Q: The target is the DUF982 domain-containing protein from Rhizobiaceae, and the binder is a nanobody. Residues are numbered straight along each chain.
Target sequence: MKAAEWSKVVWLEIGDGNPTRIRVSNSRQAAECLLERWSRKNNRAYKHAVMGCSRALKGLISDEIARIFLVEAAKQANYSFTVTKNENSVSKLEAEIAAITDQLLAAERAQISAH
Starting nanobody sequence: QVQLQESGGGLVQPGGSLRLSCAASGSVSSDNIMGWYRQTPGNQRELVATIFTGGITDYADSLKGRFTISRENAENTVYLQMNSLKPEDTAIYYCKYLDLGSDFYDDEYWGQGTQVTVSS

Structure prediction before any mutation:
């Protein structure tokens, strides 16, 4: 299942002695990173990140909240990270057009139902 | 199994304020997200605001600054302070509880809804 892209990318450096830089741009990549790359898993911030990504992948919370949970887990693990704009995310204009279109269709349905 | 009790709605004049409350009981986890969505006839429910037990919040962009969500974790209760109310805020406001404590449960519970009407 394809995960929605975050509006921002988290770049993590994980690994003792020879860290690699990992690009995380969606909640699936975050979950994979937490499962496969994390070294310190017995703490609340790690658990919140795992559960947050799970709920985001189910569509129950925003993916942006999952990103915030991942960042908090990285802080608790004392990993270096940076956050940058995601050039691959759906454009703000496209999202606004979709929302306006939905509002117009809903208004038409409500007007019809009132008659 | 979680039960939600909502209160605080009603009729208010434009520019007025209301405070909604929602208390969760039953099998409430120590890690959860609670908040409100609202719905007008013929439309889907839309996010108003949510808050994580650890304090992280999420607001609809259009409501930021007028609405404030807060919580009292000892009582599993969340509050929505709604200021500068406008007629377009008229809707049914539904409390939502989302469990973050287990992978195995149905995660989501909804209240019965509380009517908010903003009219002169």
């Amino acid at each position: 299942m394809k995960a929605a892209e975050w509006s921002k990318v988290v770049w993590l450096e994980i690994g003792d002695g020879n860290p690699t830089r990992i690009r995380v741009s969606n909640s699936r990549q975050a979950a994979e990173c937490l499962l496969e790359r994390w070294s310190r898993k017995n703490n609340r911030a790690y658990k919140h990140a795992v559960m947050g990504c799970s709920r985001a992948l189910k569509g129950l919370i925003s993916d942006e909240i999952a990103r915030i949970f991942l960042v908090e887990a990285a802080k608790q693990a004392n990993y270096s990270f940076t956050v940058t704009k995601n050039e691959n995310s759906v454009s703000k204009l496209e999202a606004e057009i979709a929302a306006i279109t939905d509002q117009l269709l809903a208004a038409e349905r409500a007007q019809i139902s009132a008659h | 199994q979680v039960q939600l009790q909502e209160s605080g709605g009603g009729l208010v004049q434009p520019g007025g304020s209301l405070r909604l409350s929602c208390a969760a009981s039953g099998s409430v986890s120590s890690d959860n997200i609670m908040g409100w969505y609202r719905q007008t006839p013929g439309n889907q429910r839309e996010l108003v605001a949510t808050i994580f037990t650890g304090g992280i919040t999420d607001y609809a962009d259009s409501l930021k600054g007028r609405f404030t969500i807060s919580r009292e974790n000892a009582e599993n209760t969340v509050y929505l302070q709604m200021n500068s109310l406008k007629p377009e805020d008229t809707a049914i406001y539904y409390c939502k509880y989302l469990d973050l404590g287990s992978d195995f449960y149905d995660d989501e519970y909804w209240g019965q809804g509380t009517q908010v009407t903003v009219s002169s």
Structures and outcomes alike are computed: each effect is a structure prediction model's score for the interface, and no experiment has confirmed any of them. What does D31N + L100Y do, with one substitution in CDR1 and one in CDR3?

A: Predicted binding is much weaker, so the starting nanobody remains the working design. Its Asp31 forms a salt bridge with target Arg44 and a hydrogen bond to His48, while Leu100 packs against Met51, Arg55 and Phe69. The mutant has no dependable predicted placement, so its own contacts can't explain the drop. Tyr's larger, more polar side chain may suit Leu100's greasy surroundings poorly, but the two effects aren't separated.

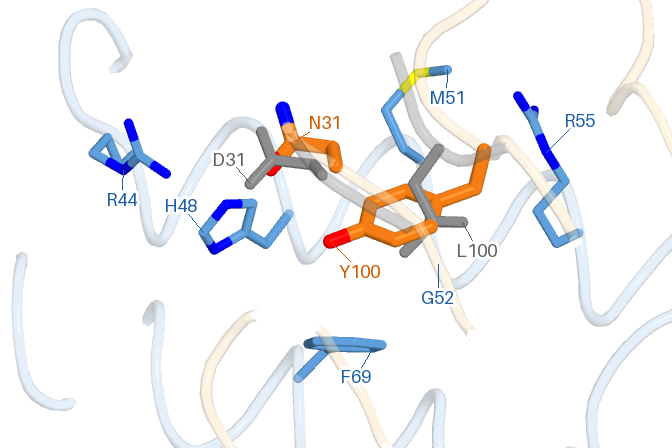
D31N + L100Y laid onto the earlier design's pose, with the old side chains gray, the new ones orange and target residues including Arg44, His48, Met51 and Arg55 blue. Throughout, dashed lines are the polar contacts of just the one model drawn; some don't hold up in repeat predictions, and the text doesn't count them.

Q: What about D31M + S102G, again pairing CDR1 with CDR3?

A: This mutant is far inferior by the score, and the working design is unchanged. In that design, Asp31 holds Arg44 and His48, and the backbone of Ser102 hydrogen-bonds to Arg55. No reliable pose exists for the mutant. A likely factor is that Met31 can offer neither a charge to Arg44 nor a side-chain hydrogen bond to His48. Any part played by Gly102 is unresolved.

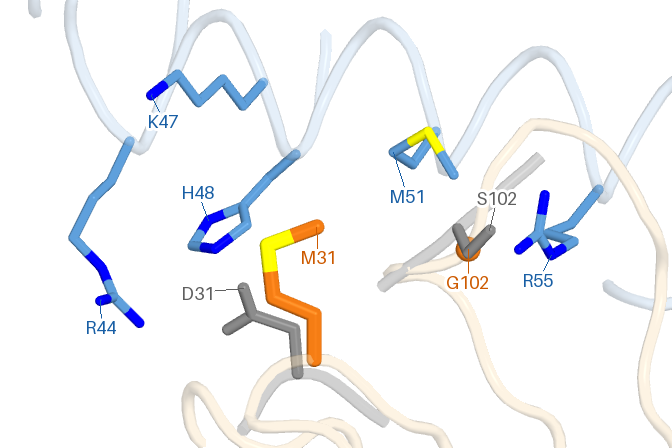
D31M + S102G laid onto the earlier design's pose, near target residues Arg44, His48, Met51 and Arg55.

Q: I56V + L98I trims a side chain in CDR2 and changes the branching of one in CDR3. How does it fare?

A: It is predicted to bind worse, and it isn't carried forward. Ile56 packs against Ile65, Ile68 and Phe69 of the target; Val56 keeps only Ile68. At position 98, Leu touches Arg55 and Leu60, whereas Ile touches Arg55 and Ile61. The smaller Val probably fills the greasy patch less well, though the change at 98 may matter too.

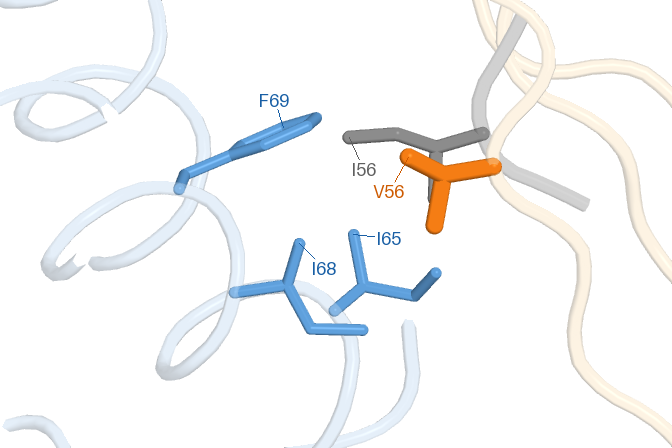
I56V beside target residues Ile65, Ile68 and Phe69.

Q: D58Y + D107V removes two acidic side chains, one from CDR2 and one from CDR3. What is the effect?

A: The predicted effect is negative, so both Asp residues stay. Tyr58 actually gains neighbors, packing on Glu64, Ile65 and Ile68 where Asp58 packs only on Ile65. Val107, however, has no steady contact, while Asp107 forms salt bridges with Arg55 and Lys58. Elsewhere, Ile33 gains Phe69, Thr50 gains Ile65 and Ile56 loses Ile65. Losing a negative charge near two basic residues is a plausible cost.

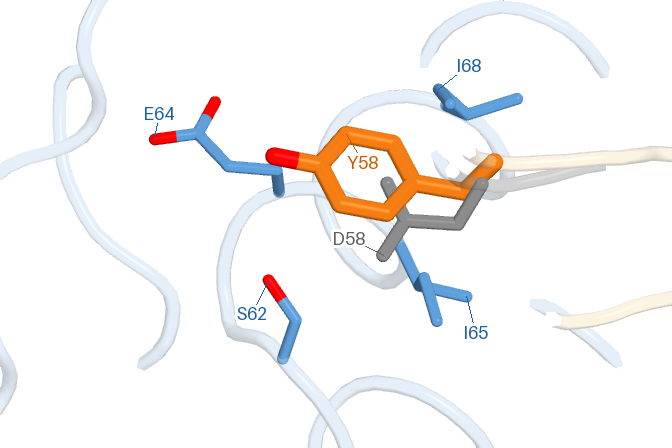
D58Y beside target residues Ser62, Glu64, Ile65 and Ile68, with the old binder laid onto the new pose.

Q: Consider I56V + T57I, two neighbors in CDR2.

A: By the score this pair is inferior, and the working design stands. Val56 again keeps Ile68 but loses Ile65 and Phe69. Residue 57 only grazes Ile65, whether it is Thr or Ile, so added grease there brings no visible new contact. The shorter side chain at 56 is the likelier problem, but the pair doesn't prove it.

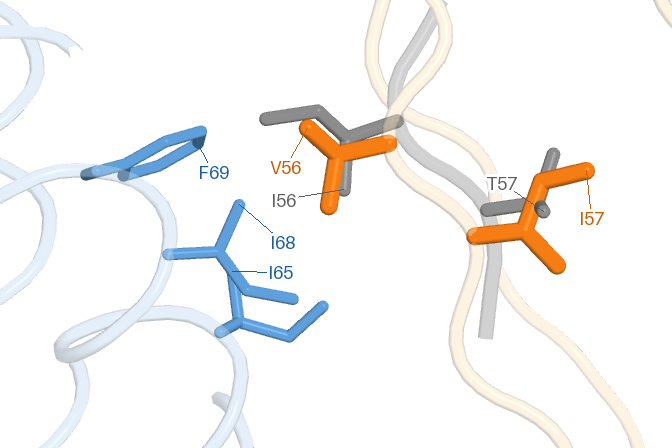
I56V + T57I near target residues Ile65, Ile68 and Phe69.

Q: D31N + S102L returns to CDR1 and CDR3. Does it help or hurt?

A: It is expected to hurt, and neither substitution is kept. The nanobody shifts on the target. Asn31 gives up Arg44 and His48 and packs on Phe69 instead, while Leu102 trades a backbone hydrogen bond to Arg55 for packing on Arg44, Lys47 and His48. Phe52 moves from His48 toward Ile65 and Ile68, Ile33 gains Ile65, Ile56 loses Phe69 and Asp58 loses Ile65. New greasy contacts apparently don't repay the lost polar ones, but with so much moving, no single cause stands out.

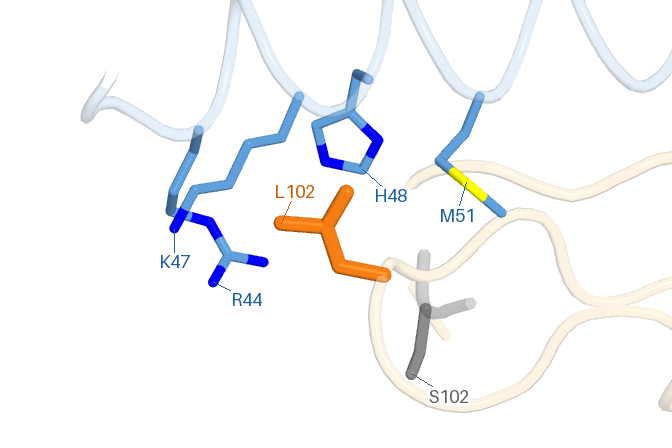
S102L near target residues Arg44, Lys47, His48 and Met51, with the old binder laid onto the new pose.

Q: What happens with S102V + D103N, adjacent substitutions in CDR3?

A: This mutant is superior by the score and becomes the working design. Val102 packs on Met51, a sensible match of two nonpolar side chains. Asn103 merely grazes Arg55, where Asp103 had a salt bridge to it and packed on Met51. The backbone of Gly101 now hydrogen-bonds to Arg55, and Ile33 gains Phe69 as Ile56 loses Ile65. The pair is credited together, since neither change is tested alone.

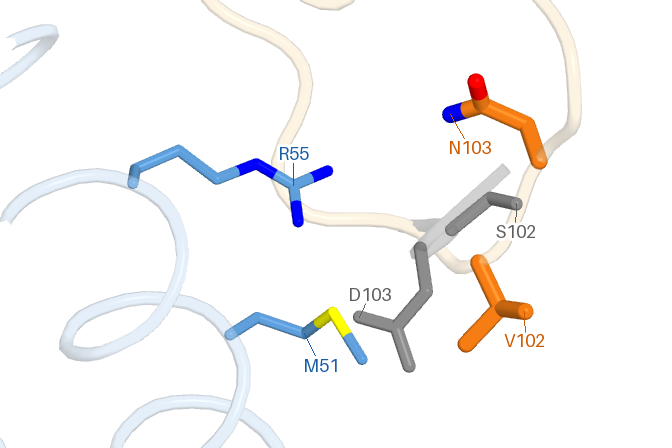
S102V + D103N beside target residues Met51 and Arg55, with the old binder laid onto the new pose.

Q: From that design, what does L100M + F104L do in CDR3?

A: Predicted binding is stronger, and both substitutions are carried forward. Met100 keeps Leu100's packing on Met51, Arg55 and Phe69, as one might expect of another long, nonpolar side chain. Residue 104 has no steady target contact before or after. Ile56 regains Ile65, while Ile33 loses Phe69 and Val102 loses Met51. These mixed changes don't clearly account for the gain.

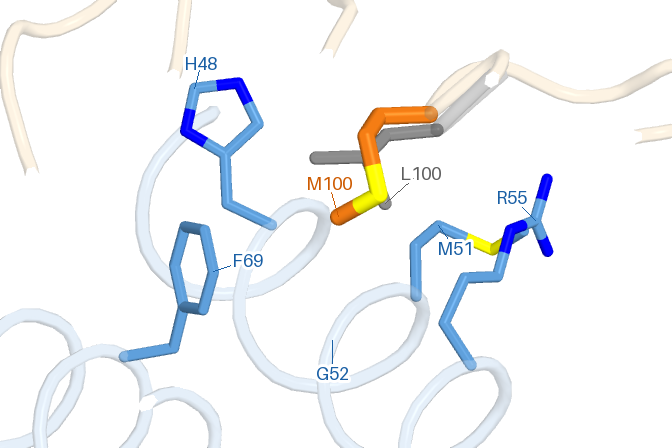
L100M near target residues His48, Met51, Arg55 and Phe69.

Q: D58E + K96F lengthens an acid in CDR2 and puts an aromatic ring in place of a base in CDR3. What is the result?

A: The predicted effect is strongly negative, and the working design holds. Glu58 keeps what Asp58 now has, a hydrogen bond to Ser62 and packing on Ile65. Phe96 only brushes Leu60, whereas the side chain of Lys96 hydrogen-bonds to that residue's backbone. Phe's side chain cannot make such a bond, which probably contributes, although a cost from Glu58 isn't excluded.

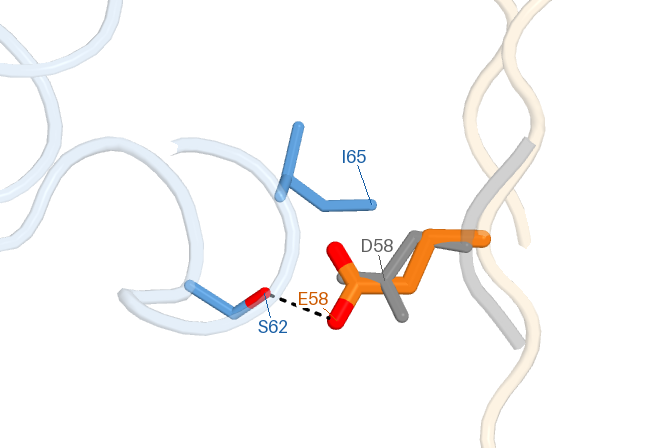
D58E beside target residues Ser62 and Ile65.

Q: How does I56V + L98D compare, in CDR2 and CDR3?

A: It is predicted to bind much worse, so it is dropped. This time Val56 retains Ile65, Ile68 and Phe69. Asp98 packs on Ile61 instead of on Arg55 and Leu60, and Ile33 gains Ile61 and Phe69. A charged side chain in a largely nonpolar spot is a reasonable suspect, as the contacts of Val56 look intact.

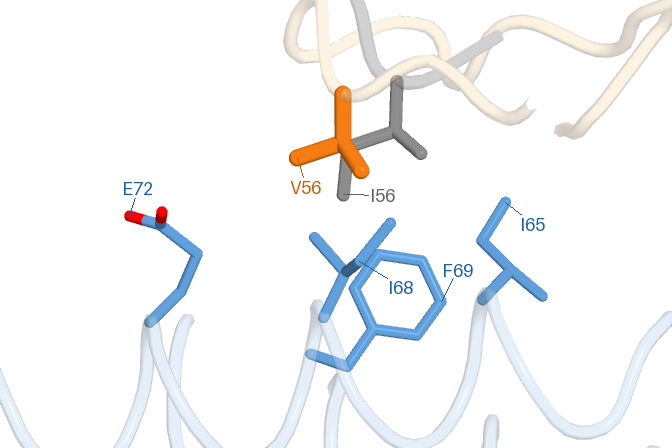
I56V near target residues Ile65, Ile68, Phe69 and Glu72.

Q: I33L + D107E makes two conservative swaps, in CDR1 and CDR3. What follows?

A: Predicted binding is weaker, and Ile33 and Asp107 remain. Residue 33 barely meets Ile61 as either Ile or Leu, and residue 107 lacks a steady contact in both this working design and the mutant. The listed contacts therefore don't explain the loss.

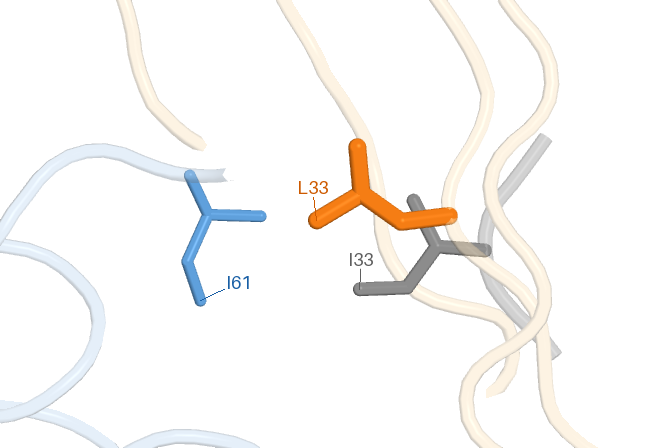
I33L beside target residue Ile61.

Q: What about D31Y + D58V, which removes an acid from CDR1 and another from CDR2?

A: The mutant is far inferior by the score, leaving the working design in place. Asp31 has its salt bridge with Arg44 and hydrogen bond to His48; Asp58 has its hydrogen bond to Ser62 and packing on Ile65. The mutant has no trustworthy pose to compare. Val58 cannot make a side-chain hydrogen bond to Ser62, and Tyr31 lacks Asp's charge, so either may contribute.

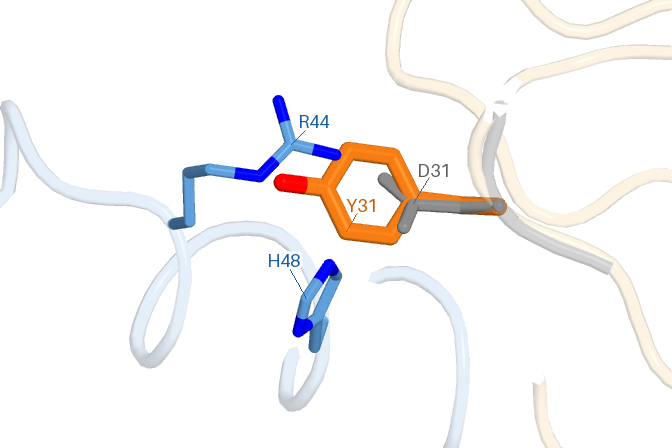
D31Y laid onto the earlier design's pose, near target residues Arg44 and His48.

Q: I33F + K96R enlarges a CDR1 side chain and swaps one base for another in CDR3. What is predicted?

A: The predicted effect is positive, and the mutant becomes the working design. Phe33 packs on Ile61, Ile65 and Phe69, where Ile33 barely touched Ile61; the larger aromatic side chain probably covers more of this nonpolar surface. Arg96 preserves the side-chain hydrogen bond to the backbone of Leu60. Asp107 also gains packing on Arg55. The contacts point toward Phe33, but the substitutions aren't tested separately.

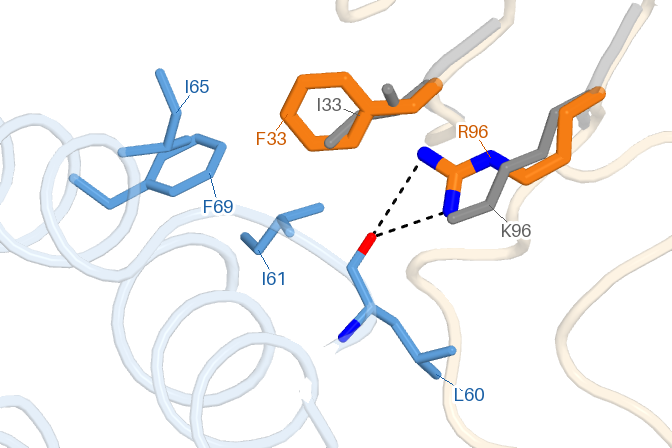
I33F + K96R near target residues Leu60, Ile61, Ile65 and Phe69.

Q: F52V + D58I places two branched nonpolar side chains in CDR2. How does it score?

A: It is expected to hurt badly, and it isn't adopted. Val52 still packs on His48 and Phe69, but Ile58 loses the hydrogen bond to Ser62 while keeping Ile65. Asp31 turns partly to Lys47, gaining a salt bridge there and losing its packing on His48. Ile56 swaps Ile65 and Ile68 for Glu72. Losing polarity at 58 is one plausible cause; the smaller side chain at 52 is another.

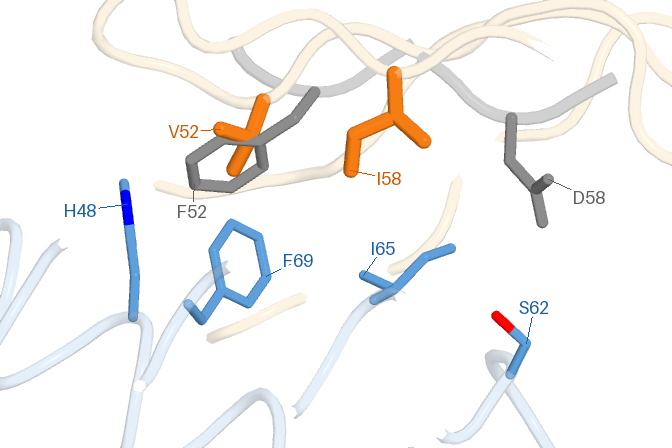
F52V + D58I near target residues His48, Ser62, Ile65 and Phe69.

Q: And D31S + D99V, in CDR1 and CDR3?

A: The score is essentially unchanged, so the working design is retained. Ser31 gives up the salt bridge with Arg44 but keeps the hydrogen bond to His48. Val99 keeps the backbone hydrogen bond to Arg55, which doesn't depend on the side chain's charge. Gly101 loses its backbone bond to Arg55, and Asp107 its salt bridge with Lys58. The retained polar contacts may help explain why the pair is tolerated.

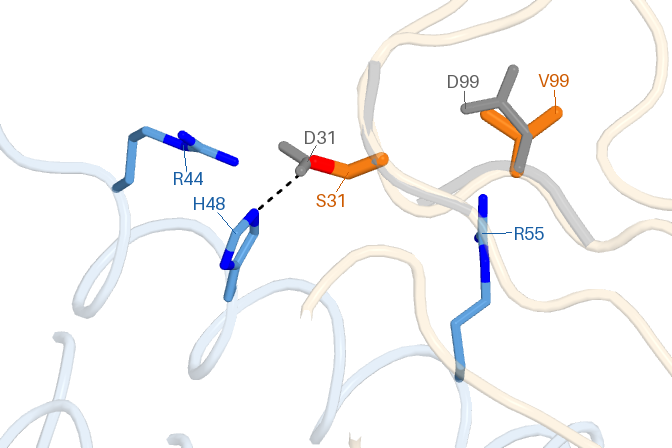
D31S + D99V near target residues Arg44, His48 and Arg55, with the old binder laid onto the new pose.

Q: What does F52H + R96N do, in CDR2 and CDR3?

A: Predicted binding is much weaker, and neither substitution is kept. Phe52 packs on His48 and Phe69, but His52 has no steady contact. Asn96 likewise loses the hydrogen bond to the backbone of Leu60. Ile56 drops Ile65 and Ile68, and Gly101 its bond to Arg55. New hydrogen bonds from Tyr37 to the backbone of Leu60 and from Asp58 to that of Ser62, plus packing of Val102 on Lys47, don't compensate. His is smaller and more polar than Phe, a probable handicap here.

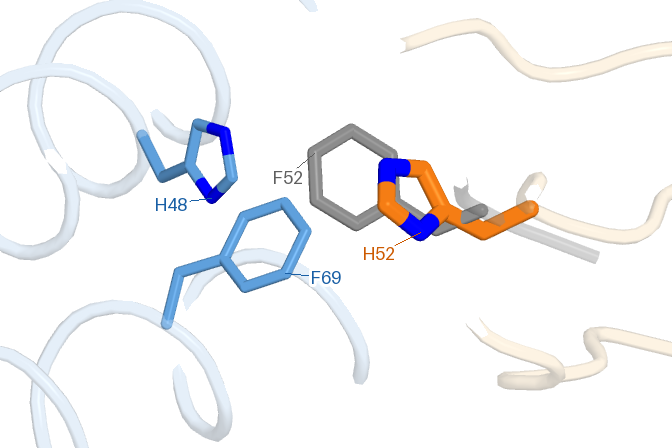
F52H beside target residues His48 and Phe69.

Q: F33M + I56L exchanges nonpolar side chains in CDR1 and CDR2. Better or worse?

A: Worse, by the score; Phe33 and Ile56 stay. Met33 keeps Ile61 but loses Ile65 and Phe69, while Leu56 holds all of Ile56's contacts. Met100 also loses Met51, and Asp107 its packing on Arg55. The loss of the aromatic ring at 33 is the more visible change, though Leu56 isn't cleared.

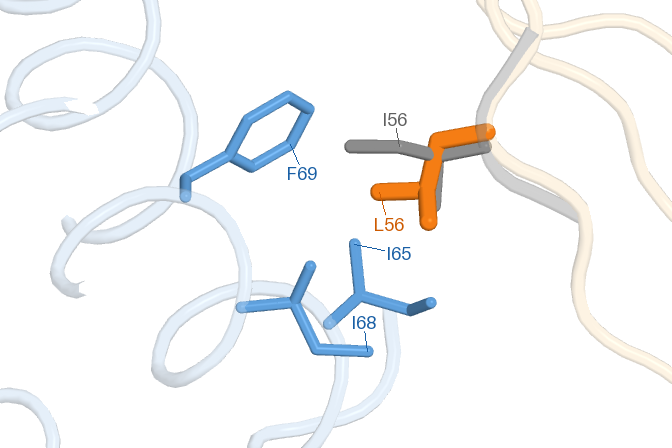
I56L near target residues Ile65, Ile68 and Phe69.

Q: What of D58R + R96T, in CDR2 and CDR3?

A: This mutant is predicted to bind far worse, and the working design persists. It has no settled pose. Arg58 reverses the charge of a residue that bonds to Ser62, and Thr96 is much shorter than the Arg that reaches the backbone of Leu60. Either could plausibly be harmful.

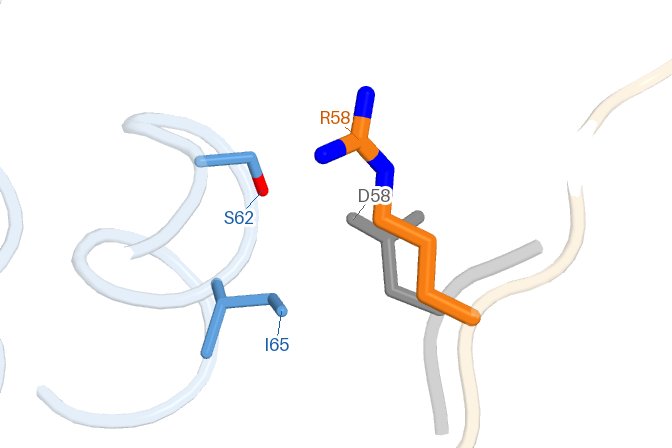
D58R beside target residues Ser62 and Ile65.

Q: How does L98S + V102L fare, both in CDR3?

A: The predicted effect is strongly negative, and the working design is kept. Leu98 packs on Arg55 and Leu60, and Val102 on Met51, but the mutant's placement is too uncertain to compare. Ser98 is small and polar, so it probably gives up nonpolar packing; the share due to Leu102 is unknown.

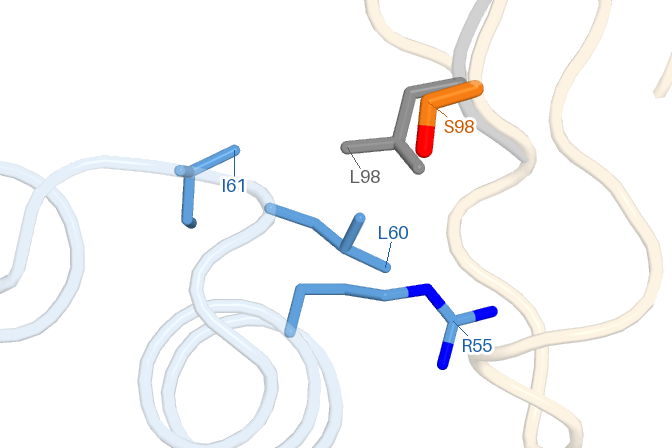
L98S laid onto the earlier design's pose, near target residues Arg55, Leu60 and Ile61.

Q: Which design is the overall best, and what does this target want from a binder?

A: The best is the working design set by I33F + K96R, which also carries S102V + D103N and L100M + F104L. Its predicted binding is far stronger than the starting nanobody's.
Best design sequence: QVQLQESGGGLVQPGGSLRLSCAASGSVSSDNFMGWYRQTPGNQRELVATIFTGGITDYADSLKGRFTISRENAENTVYLQMNSLKPEDTAIYYCRYLDMGVNLYDDEYWGQGTQVTVSS

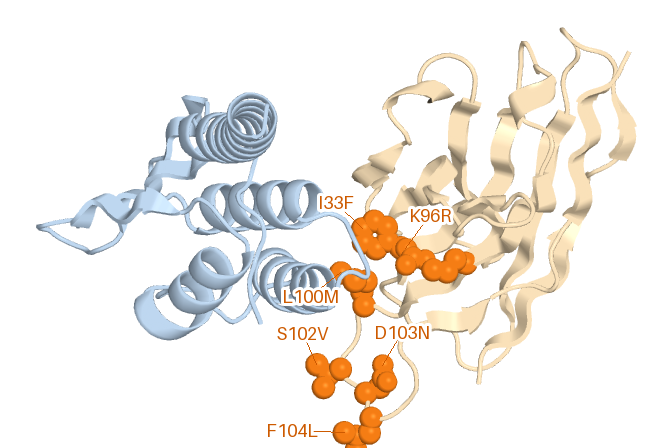
The whole complex, target pale blue and nanobody pale orange, with the side chains that differ from the start as orange spheres.

The predictions favor a nonpolar core ringed by polar contacts. Against Ile61, Ile65, Ile68 and Phe69, they favor Phe at 33, over Ile, Leu or Met, and Ile at 56; every mutant with Val or Leu at 56 scores worse, always alongside another change. Phe52 suits His48 and Phe69, and both mutants replacing it fall sharply. Leu98 looks best left alone, with polar Asp and Ser appearing in the heaviest losses. Position 100 accepts Met beside Met51, Arg55 and Phe69, while the mutant with Tyr fails. Val at 102 appears in a gain; Gly and Leu appear only in losses.

Around that core, position 96 wants a long basic side chain to reach the backbone of Leu60: Lys and Arg serve, whereas mutants with Phe, Asn or Thr do much worse. Asp58, near Ser62 and Ile65, is best kept, since every mutant replacing it loses, even with Glu. Asp107 is also favored, facing Arg55 and Lys58. Asp31 suits Arg44 and His48; Ser is tolerated in one pair, but Asn, Met and Tyr accompany losses. Negative charge isn't needed everywhere near Arg55, as D103N sits in a gain and D99V in a neutral pair.

What to avoid is shrinking the nonpolar contacts, putting polar groups among them, or stripping the polar side chains at the rim. Because the substitutions come in pairs, each of these lessons is a lead rather than a settled rule.